# Mutating a minibinder against a copper-binding protein

The target is a copper-binding protein from Gammaproteobacteria.

Target sequence: MRLLVLLSMITLLSACSTPLKPINNGHGTTEGIMGETIQEVSAYGLITQVAAEEGLVNIKHGPIPELNWAPMLMTFRVSESLSLEPFKAGDKVSFILELDEKGLHRLKYVEIRK

Starting binder: PSFAEQAYRIRDKMENATSDKERDRVFDEFMELMKRYFPEFDEFSSRPDYSAAELYDFVLEKVGSGLMNAFSNPFMYYAKKRSQ

Predicted starting complex, target first:
């Protein structure tokens, strides 16, 4: 009964999926919503805020033509292997985004630029 | 107004806010926007201890990478509030 209510609210997308539920529906995990990486793009920007305990960073980035993204301020969640503890507001960085088949993203790599 | 227009308005309000009381009100607007467009957000947000990272992933999955720039201010505000 309760699953049917949840399915009606959530199943706009998942009810049209394969008969076997995707294995990758791990709620509460960092990698739970990401599928296989199909694209990586490089960019640069200025870190404006860091929430290291949450694995979130705001970056005012330059253009990312591969994605048709103009320069903008964006929050990124890091992949599980990347720690934000070395970084702070004001750092100029180069970074790599990974994207999956659905276009969902994670920050895979960050380094300080000189 | 469209969902995207409302989201960008919330971003701008958060950026221009001058007090935490105002930021709290704007964050409530963000929460109500999400509940209006995504009914399953109501159950998610009723959990007593969802993280900023979990909120981020919920929104990313629902709106996709191309609209995430509208939400950068709410996420970081919530992350900072949780670290108190």
């Amino acid at each position: 009964m309760r699953l049917l209510v949840l399915l009606s609210m959530i199943t706009l997308l998942s009810a049209c999926s394969t008969p076997l539920k995707p294995i990758n529906n791990g709620h509460g995990t960092t990698e739970g919503i990401m599928g296989e990486t199909i694209q990586e793009v490089s960019a640069y920007g200025l870190i404006t805020q860091v929430a290291a305990e949450e694995g979130l960073v705001n970056i005012k980035h330059g253009p990312i033509p591969e994605l048709n993204w103009a320069p903008m301020l964006m929050t990124f969640r890091v992949s599980e292997s990347l720690s934000l503890e070395p970084f702070k507001a004001g750092d100029k960085v180069s970074f790599i985004l990974e994207l999956d088949e659905k276009g969902l993203h994670r920050l895979k790599y960050v380094e300080i630029r000189k | 107004p469209s969902f995207a227009e409302q989201a960008y308005r919330i971003r701008d309000k958060m950026e221009n806010a001058t007090s935490d009381k105002e930021r709290d009100r704007v964050f409530d607007e963000f929460m109500e926007l999400m509940k209006r467009y995504f009914p399953e957000f109501d159950e998610f947000s009723s959990r007593p201890d969802y993280s900023a990272a979990e909120l981020y992933d919920f929104v990313l999955e629902k709106v996709g990478s191309g609209l995430m720039n509208a939400f950068s201010n709410p996420f970081m505000y919530y992350a900072k509030k949780r670290s108190q």

All structures and binding effects here are computed, and would take experiments to confirm.

## Round 1: A52K

Q: The starting design is the first template. Its A52 packs against target E54 and hydrogen-bonds to it through the backbone. What does A52K do?

A: Predicted affinity decreases sharply. K52 forms a salt bridge with target E54, but binder A53 and R82 lose their bonds to that glutamate. The long lysine probably disrupts a close fit.

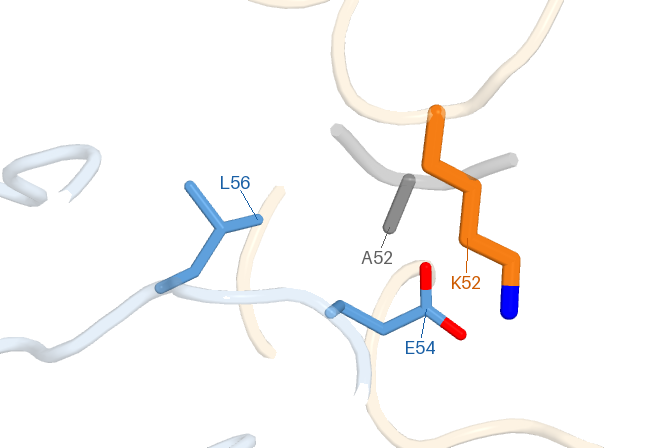
A52K near target E54 and L56, with the old side chain gray, the new one orange and target residues blue. Only one of the repeated predictions is pictured each time, with dashes for its possible hydrogen bonds; the description keeps to bonds found in a majority of the models.

## Round 2: S51T/S65N

Q: Binder loop residue S51 grazes target E54, while S65 packs against target W69 and H105 and hydrogen-bonds to H105 and the G103 backbone. How does S51T/S65N fare?

A: The pair is computed to be favorable and becomes the template. T51 remains peripheral, N65 keeps the serine's hydrogen bonds, and binder S72 gains bonds to target N58 and L73. The binder may sit more snugly, though neither mutation can be credited alone.

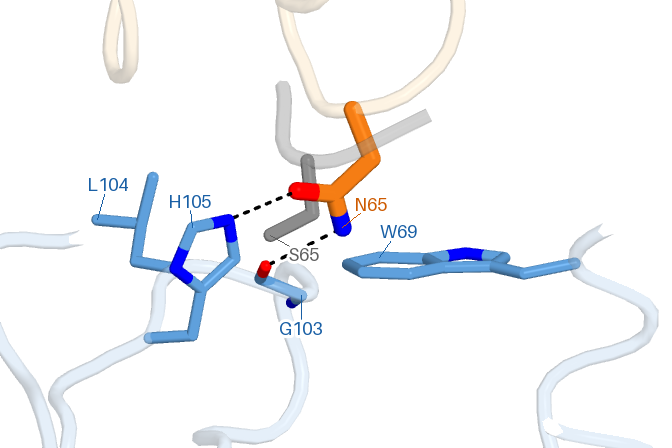
S65N with target W69, G103, L104 and H105.

## Round 3: A52L/D57E

Q: Binder A52 rests on target E54, and D57, in helix 4, packs against target I33 and forms salt bridges with R77 and R106. What follows from A52L/D57E?

A: The calculation strongly disfavors it. The binder shifts, with L52 reaching target L56 but losing the backbone bond to E54. E57 bonds to the target's I33 and M34 backbone and keeps R77, but loses R106. Either longer side chain could force the move.

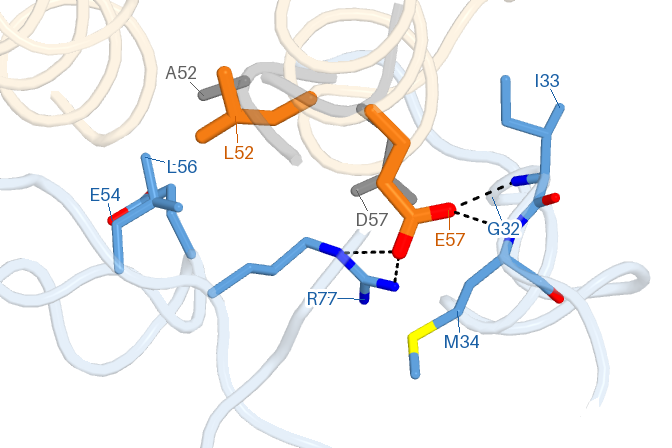
D57E and A52L near target I33, M34, E54, L56 and R77, with the old binder laid onto the new pose.

## Round 4: D57H

Q: Binder D57 pairs with target R77 and R106. What is the effect of D57H?

A: The predicted effect is strongly negative. H57 hydrogen-bonds to target R77, but the salt bridges vanish. A mostly neutral ring is presumably a poor substitute for a short acid beside arginines.

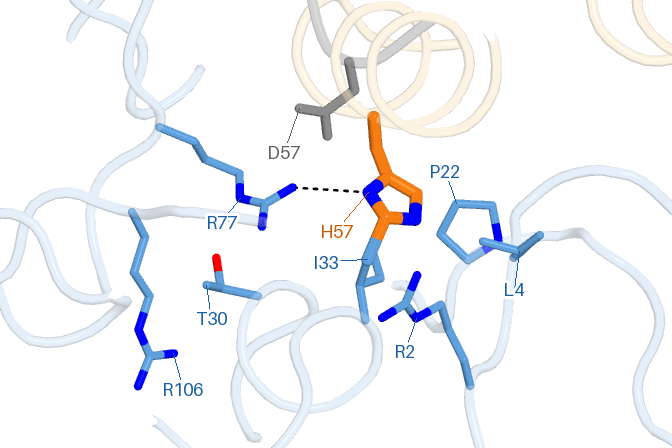
D57H with target residues including I33, R77 and R106.

## Round 5: S72N

Q: Binder S72, in helix 5, hydrogen-bonds to target N58, L73 and T75. How does S72N compare?

A: Predicted affinity is essentially unchanged, so the template keeps serine. N72 still bonds to target L73 and T75, and packs against M74 while losing N58. Another compact polar residue seems able to serve this strand.

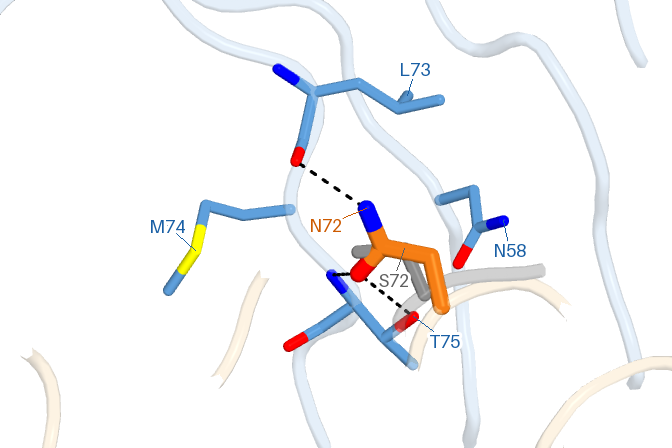
S72N with target N58, L73, M74 and T75.

## Round 6: A53G

Q: Binder A53 packs against target R77, and its backbone bonds to target E54. What happens with A53G?

A: By the model, this variant is less likely to bind. G53 makes a backbone bond to target R77 but gives up both original contacts. Removing the methyl group probably costs packing and loosens the helix.

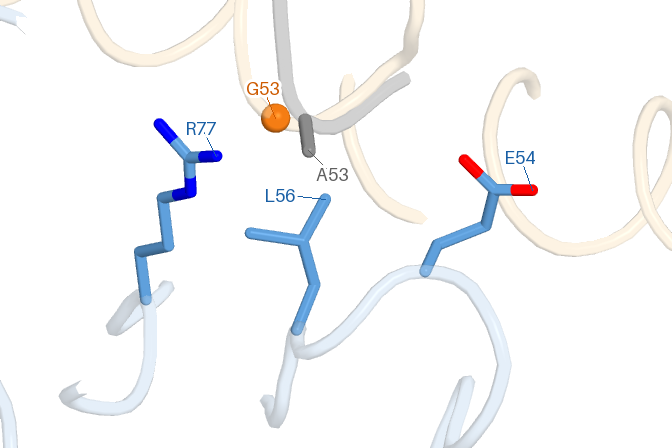
A53G with target E54, L56 and R77.

## Round 7: E61R

Q: Binder E61, in helix 4, only brushes target I33, K102 and L104. What does E61R bring?

A: It is computed to be highly unfavorable. R61 reaches target T30 and L104, but binder A53 loses its bond to target E54, and N65 its bond to G103. The larger, positive side chain may unsettle the helix near target K102.

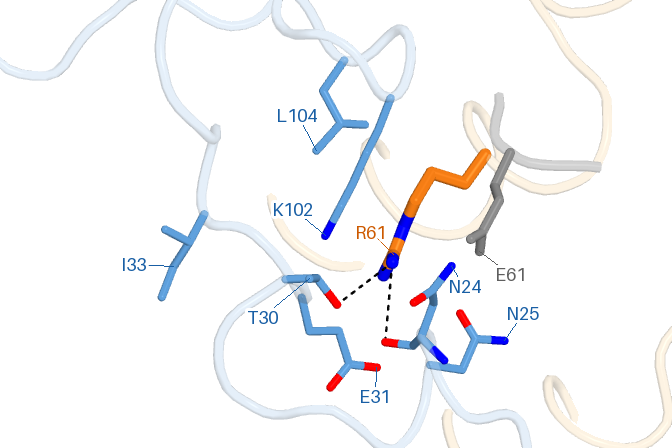
E61R with target residues including T30, I33, K102 and L104.

## Round 8: E54N/R82N

Q: The binder's own E54 hardly contacts target H27, while its R82 forms a salt bridge with the target's E54. How does E54N/R82N turn out?

A: Predicted affinity decreases steeply. N54 merely skims target R77, and N82 has no lasting contact. The missing salt bridge is a plausible cause, although the two mutations are not separated.

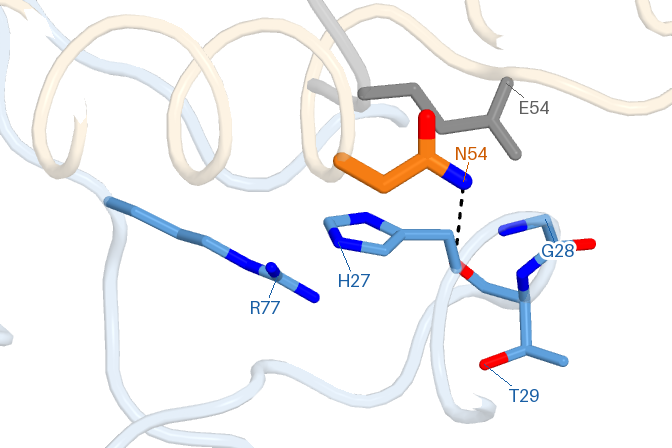
Binder E54N with target H27, G28, T29 and R77.

## Round 9: R47V/E61W

Q: Binder loop residue R47 lightly touches target H27, and E61 lies at the edge of target I33, K102 and L104. What does R47V/E61W do?

A: The pair is heavily disfavored by the calculation. V47 makes no stable contact, while W61 spreads over target E31, G32, K102 and L104. Binder D57 leaves target I33, and binder E40 comes close to the like-charged target E31. These costs may outweigh the added packing.

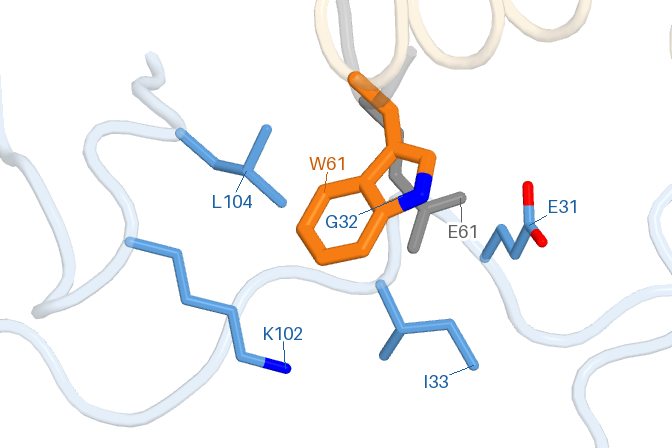
E61W with target E31, G32, I33, K102 and L104.

## Round 10: A52R/S72H

Q: Binder A52 sits against target E54, and S72 bonds to target N58, L73 and T75. What comes of A52R/S72H?

A: The model finds this variant far less likely to bind. It cannot place the binder reliably, so no new contacts can be read. Crowding at either position is only a guess.

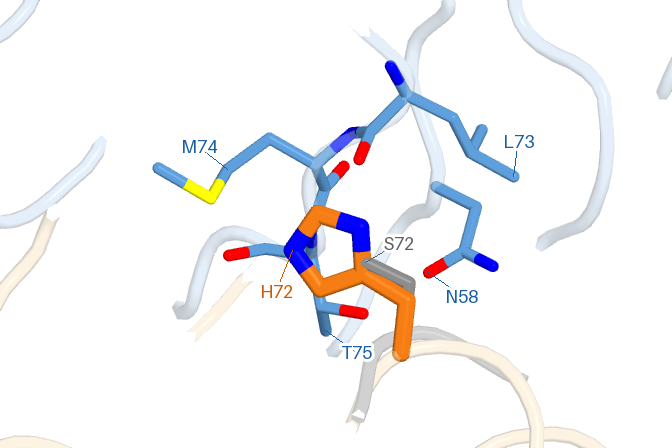
S72H near target N58, L73, M74 and T75, with the variant laid onto the earlier design's pose.

## Round 11: A53I

Q: Binder A53 contacts target E54 and R77. How does A53I fare?

A: The predicted effect is negative. I53 packs against target G55 and R77, but the backbone bonds from binder 52 and 53 to target E54 disappear, as does D57's salt bridge with target R106. Taken with glycine, this suggests that alanine is about the size that fits.

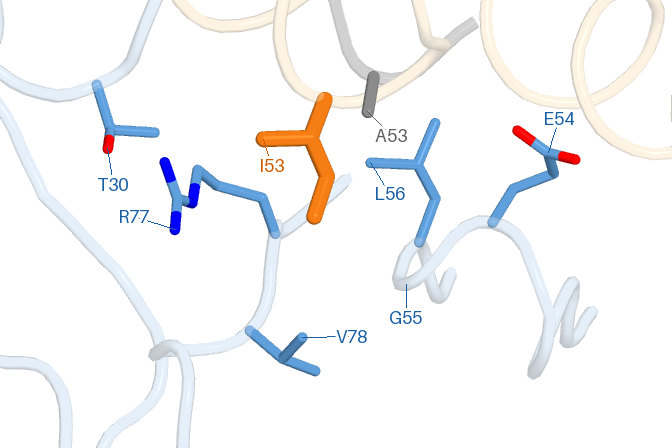
A53I with target residues including E54, G55, L56 and R77.

## Round 12: A52Y

Q: Binder A52 offers target E54 a methyl group and a backbone hydrogen bond. What is the result of A52Y?

A: A large decrease in affinity is predicted. Y52 still packs on target E54, but the binder moves, losing its backbone bonds to that residue and the salt bridge to target R106. Every larger residue tried here, alone or paired, fares poorly, which points to limited room.

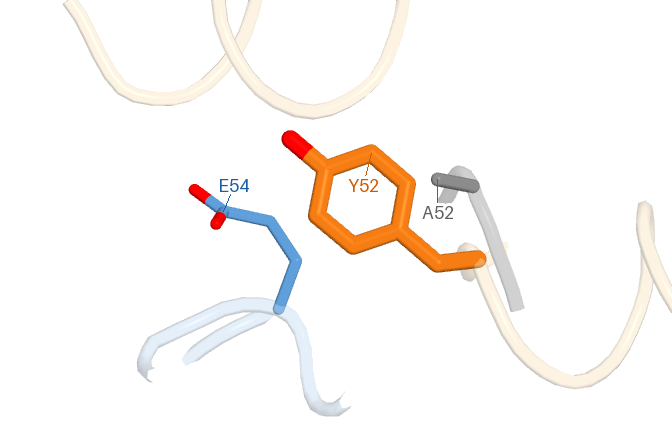
A52Y beside target E54, with the old binder laid onto the new pose.

## Round 13: R82K/S83Q

Q: Near the end of helix 5, binder R82 pairs with target E54, and S83 has no persistent partner. What does R82K/S83Q change?

A: The mutations are computed to be very unfavorable. Q83 reaches target A51 and E53, but K82 scarcely meets target E54, and binder A53 loses its bond there. Lysine may lack arginine's reach and geometry, though Q83 could also contribute.

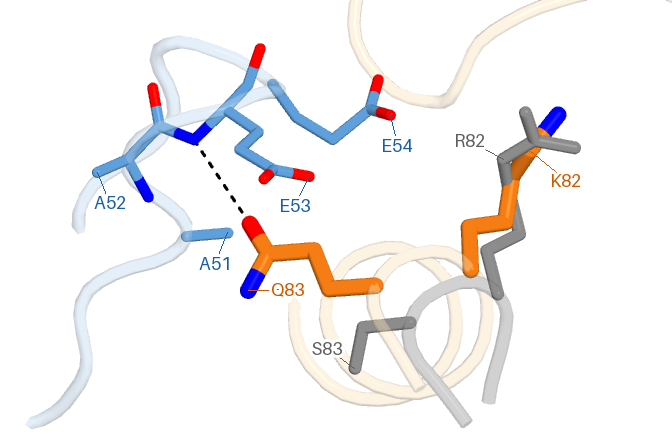
S83Q and R82K with target A51, A52, E53 and E54.

## Round 14: F75L

Q: Binder F75, in helix 5, packs against target T75. How does F75L compare?

A: The predicted effect is about neutral, and the template stays as it is. L75 loses steady touch with the target, while binder N73 and K80 gain bonds to target N58 and V50. The ring's contact appears minor or easily offset.

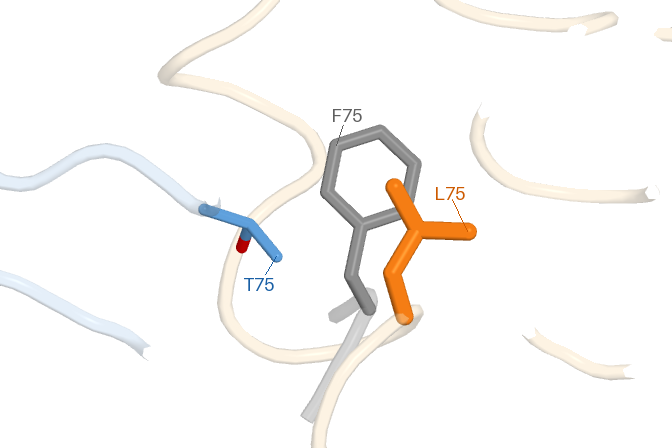
Binder F75L beside target T75.

## Round 15: Y56H

Q: Binder Y56, in helix 4, packs against target L56, T75, F76 and R77 and hydrogen-bonds to the T75 backbone. What does Y56H do?

A: Predicted affinity increases, and this variant becomes the template. H56 retains the backbone bond and the packing on target L56 and T75, while binder N73 gains a bond to target Q49. The smaller ring may fit the strand more easily, but the contacts do not fully explain the gain.

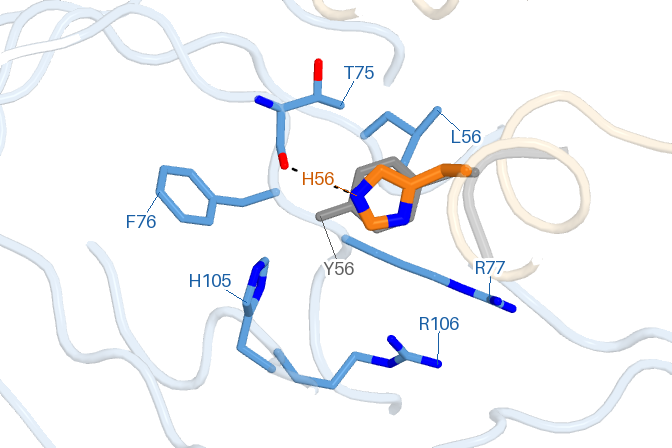
Y56H with target L56, T75, F76, R77, H105 and R106.

## Round 16: L60F/N69S

Q: Binder L60 packs against target L104 and H105, and N69 against target M72. How does L60F/N69S turn out?

A: The calculation disfavors the pair. Both new residues keep those partners, but binder N65 loses its bond to target G103, and M76 its contact with target A51. The bulkier phenylalanine may nudge the adjacent loop, though serine's share is unknown.

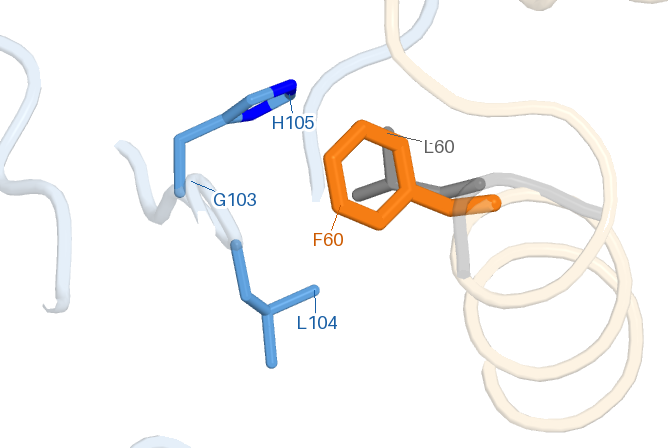
L60F with target G103, L104 and H105.

## The final design

The best design overall carries S51T/S65N/Y56H. The model places it confidently and finds it much more likely to bind than the starting design.

Final binder: PSFAEQAYRIRDKMENATSDKERDRVFDEFMELMKRYFPEFDEFSSRPDYTAAELHDFVLEKVGNGLMNAFSNPFMYYAKKRSQ

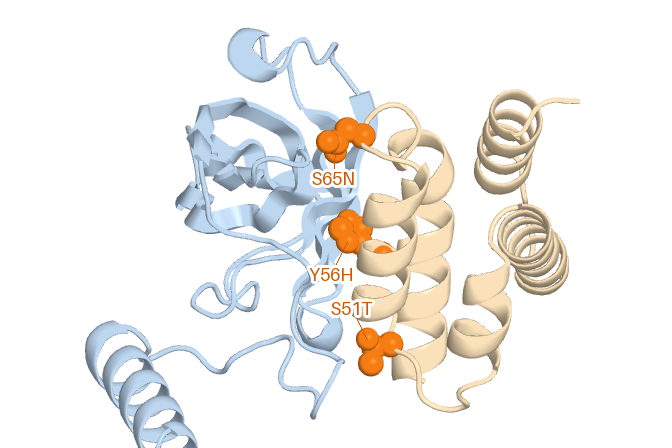
The final complex, with the target pale blue, the binder pale orange and the side chains that differ from the start as orange spheres.

## What this target wants

Along helix 4, the predictions favor alanines at binder 52 and 53, whose backbone bonds to target E54. They favor histidine over tyrosine at 56, against target L56 and T75, and aspartate at 57, facing target R77 and R106. Binder L60 covers target L104 and H105, and N65, adopted together with T51, bonds to target G103 and H105.

Along helix 5, they favor a compact polar residue at binder 72, serine or asparagine, against the target's L73 to T75 strand, and retaining R82 opposite target E54. Binder M68 and M76, never varied, pack on target M74 and the patch around L56, while position 75 tolerates leucine.

The predictions argue against bulk at binder 52, 53 or 61, glycine at 53, and giving up the salt bridges at 57 or 82. New contacts often fail to compensate for disturbing the backbone bonds and charge pairs already in place.